Target, N,N-dimethylformamidase beta subunit-like C-terminal domain-containing protein: MAHHNTNWSHSEPQLKDDGTEYESRFDKRVESEANLLGVVFSFAGIMTAGPYRVIDADHWSLEGTGLAAGDTFGADSLHKRVPGGASGHETDKVSDQSPENVHTIAKGTNPDNGGAEIVHFDTPSGGEVFSVGSISWPSSILVDESVARITANVIRRFTQ

Starting minibinder: GAVFAFIKDPVAIVQFYDDDDLVEVELDTDEDEPSLTMIDSDGQRYRLVLDKDGNLRIYREEN

Computed backbone of the complex, before any changes:
Amino acid sequence: MAHHNTNWSHSEPQLKDDGTEYESRFDKRVESEANLLGVVFSFAGIMTAGPYRVIDADHWSLEGTGLAAGDTFGADSLHKRVPGGASGHETDKVSDQSPENVHTIAKGTNPDNGGAEIVHFDTPSGGEVFSVGSISWPSSILVDESVARITANVIRRFTQ
Amino acid sequence: GAVFAFIKDPVAIVQFYDDDDLVEVELDTDEDEPSLTMIDSDGQRYRLVLDKDGNLRIYREEN
């Protein structure tokens, strides 16, 4: 299934004829993806889903949710294959290639040290990025009040 | 990897995935109020409109 406003993919490692990985700066896509979106795929907690836990309750994206630090949200989801919440496989985390100014708002509660990370940062061009770290987020927008409100907050901020 | 993120400059949603059970989302900023179009894995289409109180109002569209 294709859509027209994203074309990035998390590349599989490319291998030389002898089975070792290419040492290519672009074939190690972790740098460019984490640098551009703030987070990158993490293998921990593969095929799991769960709610997020709030880290920074004062962030503008949580306005109107009533959430405090340590509260969870995003447990309701329409995703049938990987049920359990908005923080669902595949999930992404901050890495050492993420921008230095990345700000973490919430972390998924997935088992096995898994879980997506919600981050925000300003770009050098004057723009902003807000990443939820989880492809399962849209499956919660229709059914989880906190996920819907956060989505609304981000859209309102970015379109004004 | 699969991603879901919001960006500003330009205003857009970045969504990449290879799982047919996921919900598609498209952001429309051409009107006075922003809106989302969502299509679930069963093909049901929804329109979500951001109201003045900061809520997403959900309208299920007829097939």

All structures and binding effects described here are computed predictions, not experimental findings.

## Trial 1: F4R, E24Q

What happens when the binder takes the swaps F4R and E24Q? Predicted binding is greatly reduced, and the variant cannot be placed reliably. Binder Phe4 originally rests against target Val132, Trp137 and Pro138, a nonpolar patch that probably suits a charged arginine poorly. Binder Glu24 has no lasting contact, but neither swap is tested alone.

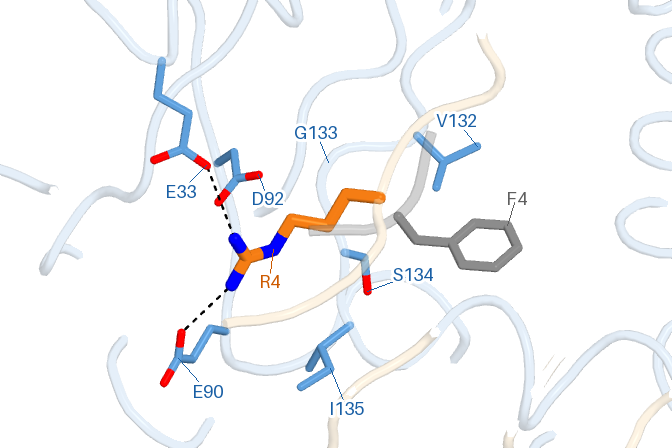
F4R near target Asp92, Val132 and Ile135, with the old side chain gray, the new one orange and target residues blue. Dashes in these pictures mark polar contacts in a single prediction; the description keeps to bonds found in a majority of the models.

## Trial 2: F6W, K8L, L36N, Y46R

How do F6W, K8L, L36N and Y46R fare together? The set is computed to be strongly unfavorable, with no dependable bound structure. Beforehand, binder Phe6 and Lys8 pair their backbones with target Phe130 and Glu128, while binder Leu36 and Tyr46 cover target Ile155 and Leu142. Added bulk or polarity could disrupt this largely hydrophobic face.

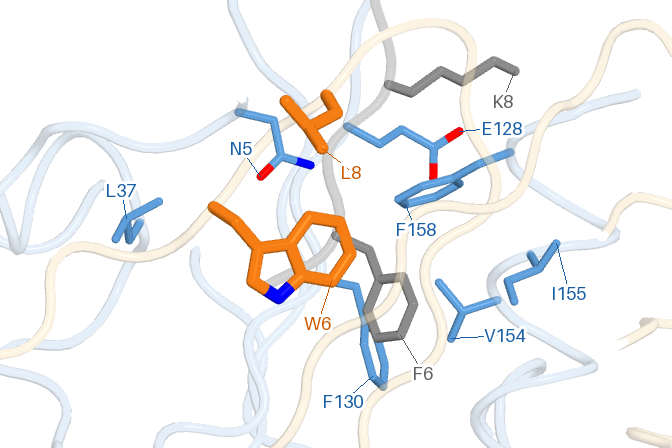
F6W and K8L overlaid on the earlier pose, near target Glu128, Phe130 and Phe158.

## Trial 3: A5I

What does A5I do alone? It sharply reduces predicted binding. Binder Ala5 sits against target Ser131, between two binder residues whose backbones hydrogen-bond to the target. Branched isoleucine may be too large for that spot, though there is no trustworthy pose to confirm it.

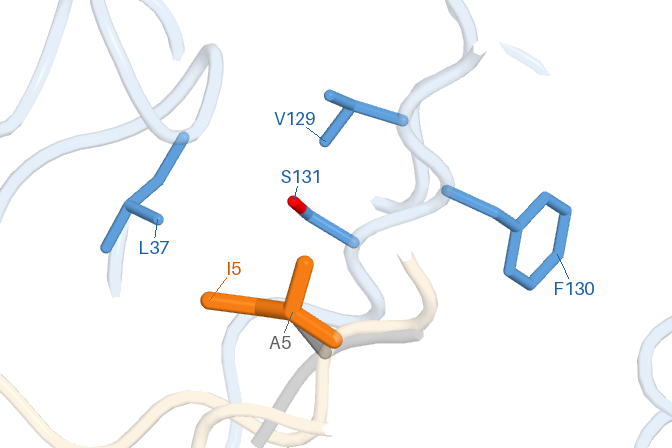
A5I near target Leu37, Val129, Phe130 and Ser131.

## Trial 4: D53Q

Does the loop swap D53Q matter? Yes, predicted binding is reduced. Both side chains only graze target Arg149, and binder Asp20 even gains a salt bridge to target Arg81, so the contacts do not explain the decline. The starting binder remains the best design so far.

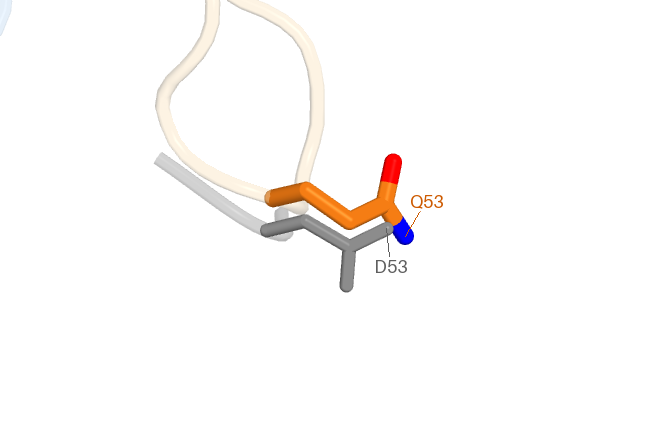
D53Q, with no target residue near enough to draw.

## Trial 5: L22F

What follows from L22F? Predicted binding is improved, and the swap is carried forward. In this binder loop, Leu22 touches target Ile135, whereas Phe22 lies against target Pro138, Ser139 and Leu142. The broad ring probably covers this mostly nonpolar surface better. Binder Asp21 also gains hydrogen bonds to target His79 and Ser139, although binder Val23 loses its packing.

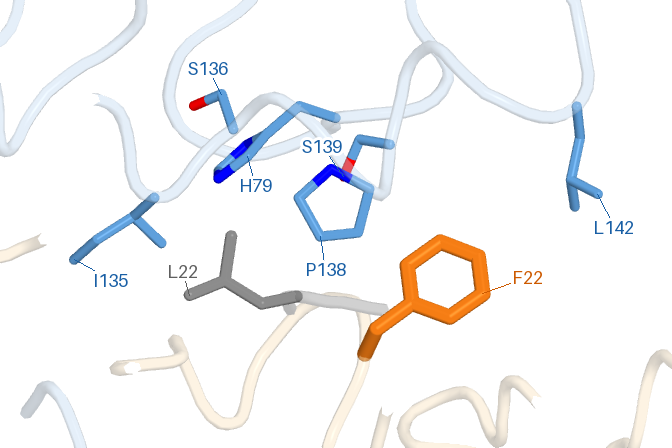
L22F near target Ile135, Pro138, Ser139 and Leu142.

## Trial 6: Q15R, D19N, P34L, I58L

How does the design respond to Q15R, D19N, P34L and I58L? Predicted binding falls steeply, and no reliable placement emerges. In the best design so far, binder Gln15 and Asp19 hydrogen-bond to target Asn5 and His3. Binder Pro34 meets target Ile155 and Thr159, and binder Ile58 meets target Leu142. Any of these scattered swaps could be responsible.

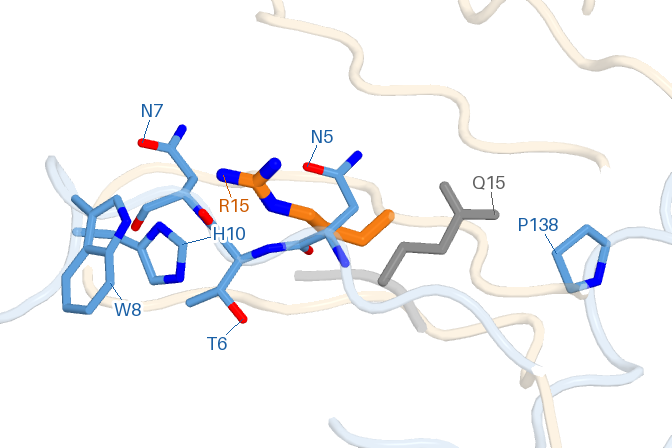
Q15R overlaid on the earlier pose, near target Asn5, Thr6 and Trp8.

## Trial 7: P10Y

What is the effect of P10Y? It is computed to be unfavorable. Binder Pro10 has no persistent target contact, and tyrosine only brushes target Lys16. The binder shifts, and its Asp18 loses a salt bridge to target Arg81. Proline may help by restraining the loop's shape.

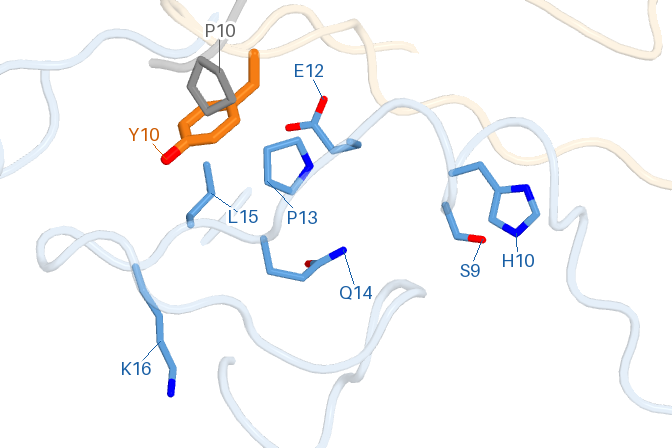
P10Y near target Pro13, Gln14, Leu15 and Lys16.

## Trial 8: D20E

Does lengthening a side chain with D20E make a difference? Predicted binding is essentially unchanged, and the swap is not kept. Binder Asp20 forms a salt bridge with target Arg81, while Glu20 merely skims target His79 and His89 in a shifted pose. New packing, including binder Phe22 against target Leu78, may offset the loss.

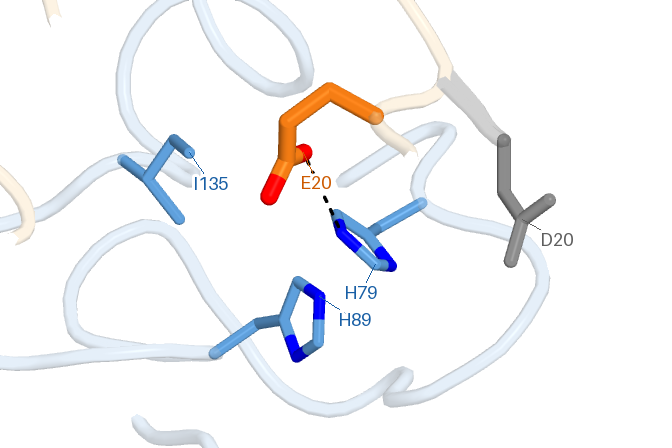
D20E near target His79, His89 and Ile135, with the old binder overlaid on the new pose.

## Trial 9: A2P, V3G

What do A2P and V3G do at the binder's N-terminus? Predicted binding is greatly improved, and both join the best design so far. Binder Ala2 hardly reaches target Asp92, whereas Pro2 rests on target Phe26. Binder Gly3 trades valine's packing for a backbone hydrogen bond to target Asp92.

As the pose shifts, the backbones of binder Gly1 and Phe4 gain hydrogen bonds to target Glu90 and Ser134, and binder Ile7 meets target Leu37. Rigid proline beside small, flexible glycine plausibly lets the chain lie closer, though their contributions are not separated.

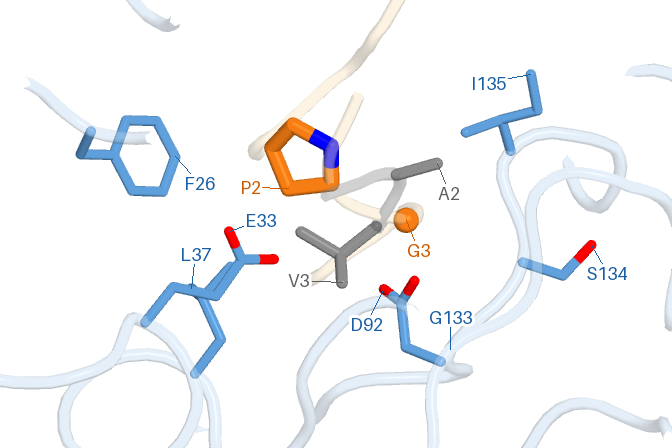
A2P and V3G near target Phe26, Asp92 and Ser134.

## Trial 10: F16Y, D19Y, L48R, L50W

Where do F16Y, D19Y, L48R and L50W lead? Together they are computed to be highly unfavorable. Binder Tyr16 loses phenylalanine's contact with target Pro138, and binder Tyr19 gives up aspartate's hydrogen bonds to target His79 and Ser139. Binder Trp50 still touches target Arg156 but leaves Ala152. These losses may outweigh a new hydrogen bond from binder Arg48 to the backbone of target Ile141.

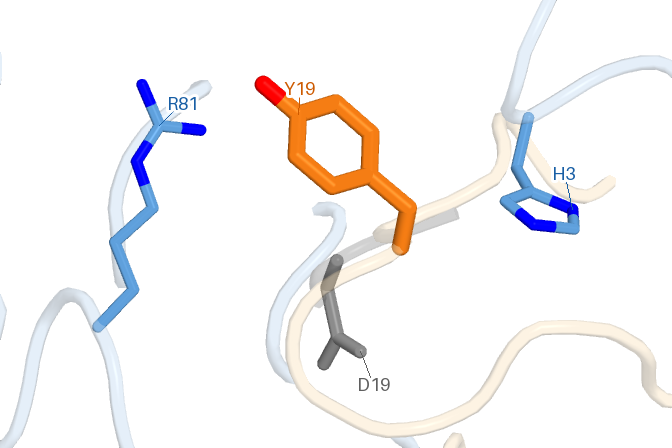
D19Y near target His3 and Arg81, with the old binder overlaid on the new pose.

## Trial 11: P2Y

How does P2Y compare with the best design so far? Predicted binding is much reduced. Binder Pro2 sits against target Phe26, but tyrosine makes only glancing contact with target Asp92 and Ile135. Binder Ile7 also parts from target Leu37. This lone swap suggests that proline's compact ring helps seat the N-terminal segment.

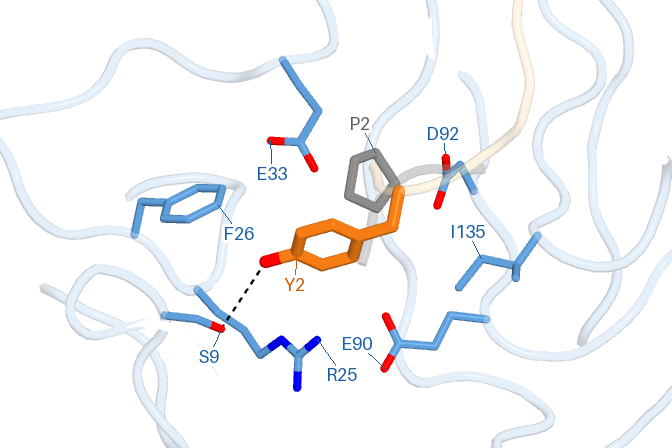
P2Y near target Phe26, Asp92 and Ile135.

## Trial 12: K8Y, D19L

What comes of pairing K8Y with D19L? The pair is computed to be unfavorable. Binder Tyr8 preserves lysine's backbone pairing with target Glu128 and its contact with target Phe158. Binder Leu19 touches target Ile135 and Pro138 but lacks the hydrogen bonds to target His79 and Ser139. Losing those polar links is the likelier cause, though it is not isolated.

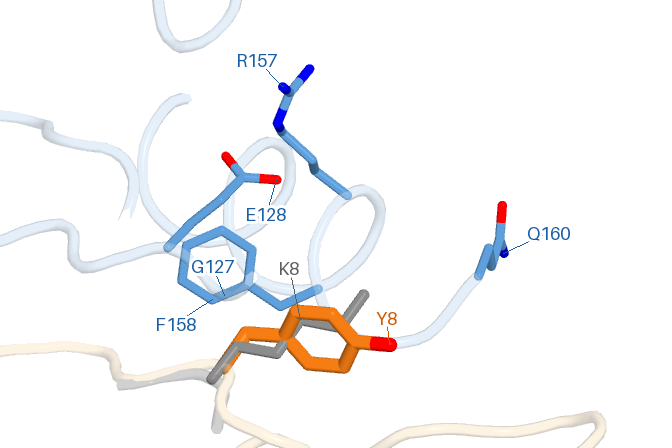
K8Y near target Gly127, Glu128 and Phe158.

## Trial 13: G1S, Y17F

Do G1S and Y17F alter the outcome? Predicted binding stays about the same, and neither is retained. Binder Ser1 keeps glycine's backbone hydrogen bond to target Glu90 and adds one through its side chain. Binder residue 17 moves from target Ile135 to target Ala2, His3 and His4. Meanwhile, binder Asp21 loses hydrogen bonds, so gains and losses may cancel.

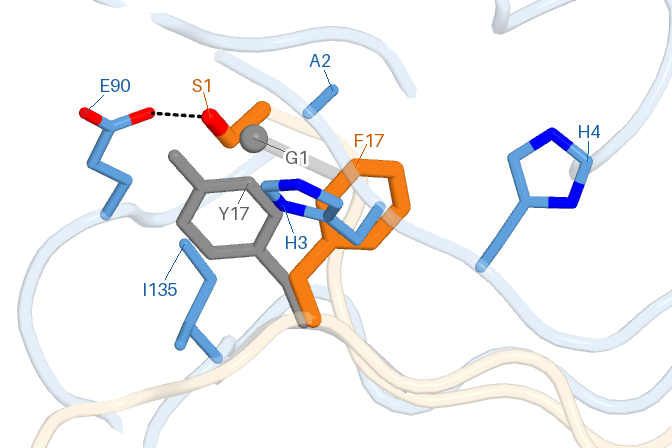
G1S and Y17F near target His3, His4, Glu90 and Ile135.

## Trial 14: K8W, D9Y

What happens with the neighboring aromatics of K8W and D9Y? There is a large reduction in predicted binding. Binder Trp8 keeps lysine's contacts and adds others, but binder Tyr9 loses aspartate's hydrogen bond to target Ser125. Binder Phe6 and Ile7 also lose packing against target Phe130 and Leu37. The bulky pair may unsettle the rest of the strand.

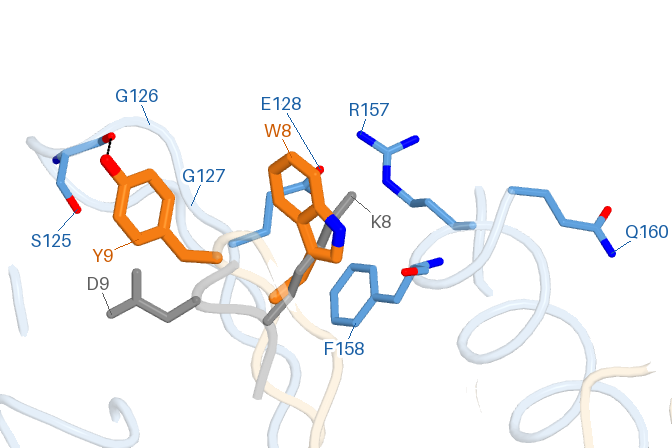
K8W and D9Y near target Ser125, Gly127, Glu128 and Phe158.

## Trial 15: F16S, D20E, T29P, L50A

What is the combined effect of F16S, D20E, T29P and L50A? The set is computed to be favorable, and all four swaps are carried forward. Binder Ala50 keeps leucine's contacts with target Ala152 and Arg156, adds target Ile155, and hydrogen-bonds through its backbone to that arginine. A smaller side chain may let the strand approach the target helix.

Binder Ser16 largely gives up contact with target Pro138, binder Glu20 maintains the salt bridge to target Arg81, and binder Pro29, like threonine, scarcely meets target Thr159. No single swap can take the credit.

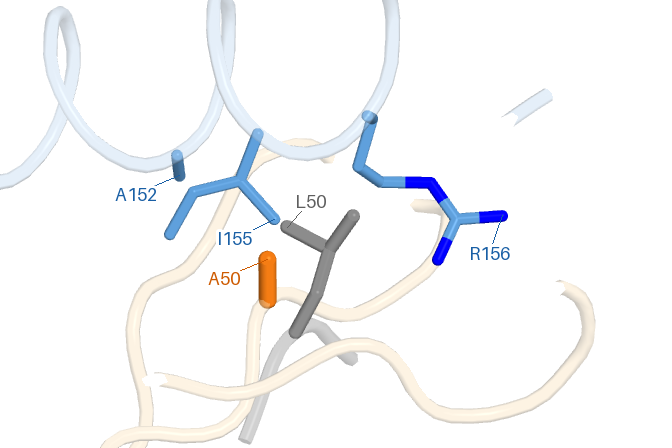
L50A near target Ala152, Ile155 and Arg156.

## Trial 16: G3V, I13A

How do G3V and I13A fare? Predicted binding is sharply reduced. Binder Val3 presses against target Asp92, Gly133, Ser134 and Ile135, but lacks glycine's backbone hydrogen bond, and binder Gly1 loses its bond to target Glu90. Valine may hold the backbone away. Binder residue 13 has no stable target contact in either form, though shrinking it could affect the binder's fold.

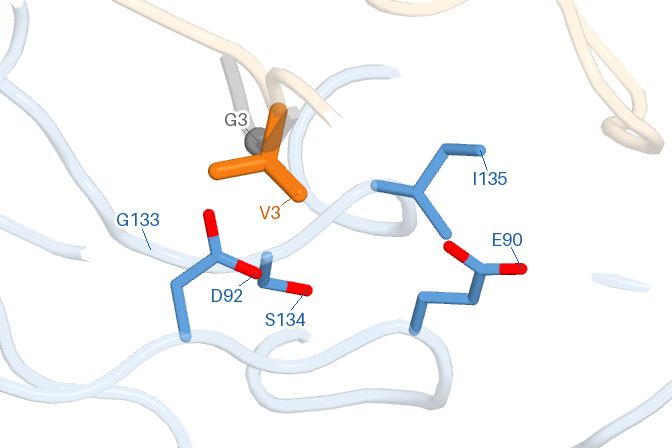
G3V near target Glu90, Asp92, Gly133, Ser134 and Ile135.

## What this target wants

The best design overall carries A2P, V3G, F16S, D20E, L22F, T29P and L50A. Its interface is confidently modelled, and predicted binding is greatly improved over the start.

Final sequence: GPGFAFIKDPVAIVQSYDDEDFVEVELDPDEDEPSLTMIDSDGQRYRLVADKDGNLRIYREEN

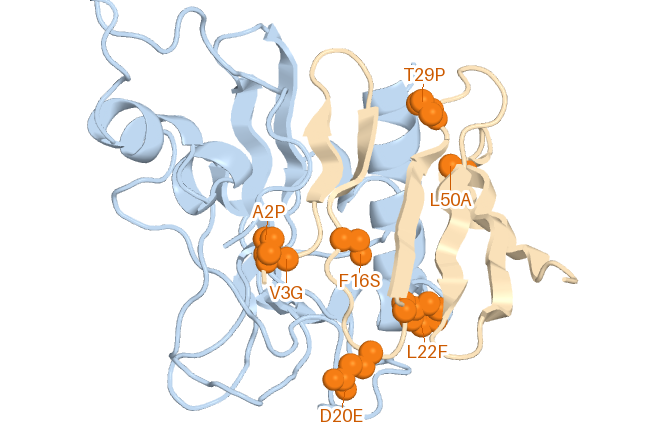
The final complex, with the target pale blue, the binder pale orange and side chains that differ from the start as orange spheres.

The predictions favor an N-terminal segment lying close to the target, with binder Phe4, Phe6 and Lys8 pairing their backbones along target residues 128 to 134. In the binder, they prefer proline at 2 together with glycine at 3, and a small alanine at 5.

Hydrophobic side chains carry much of the modelled interface. Binder Phe4 covers target Trp137 and Pro138, binder Phe6 covers target Phe130, Ile155 and Phe158, and an aromatic ring at binder position 22 reaches target Pro138 and Leu142. Binder Leu36, Ala50 and Leu56 line the target helix around Ala152 and Ile155. Acidic binder residues at 9 and 19 to 21 supply polar links to target Ser125, His79, Lys80, Arg81 and Ser139.

The predictions disfavor the individual binder swaps P2Y, A5I, P10Y and D53Q. Less certainly, because the evidence comes from combined swaps, they argue against putting charge on the hydrophobic face or replacing binder Asp9 and Asp19 with bulky residues that give up their hydrogen bonds.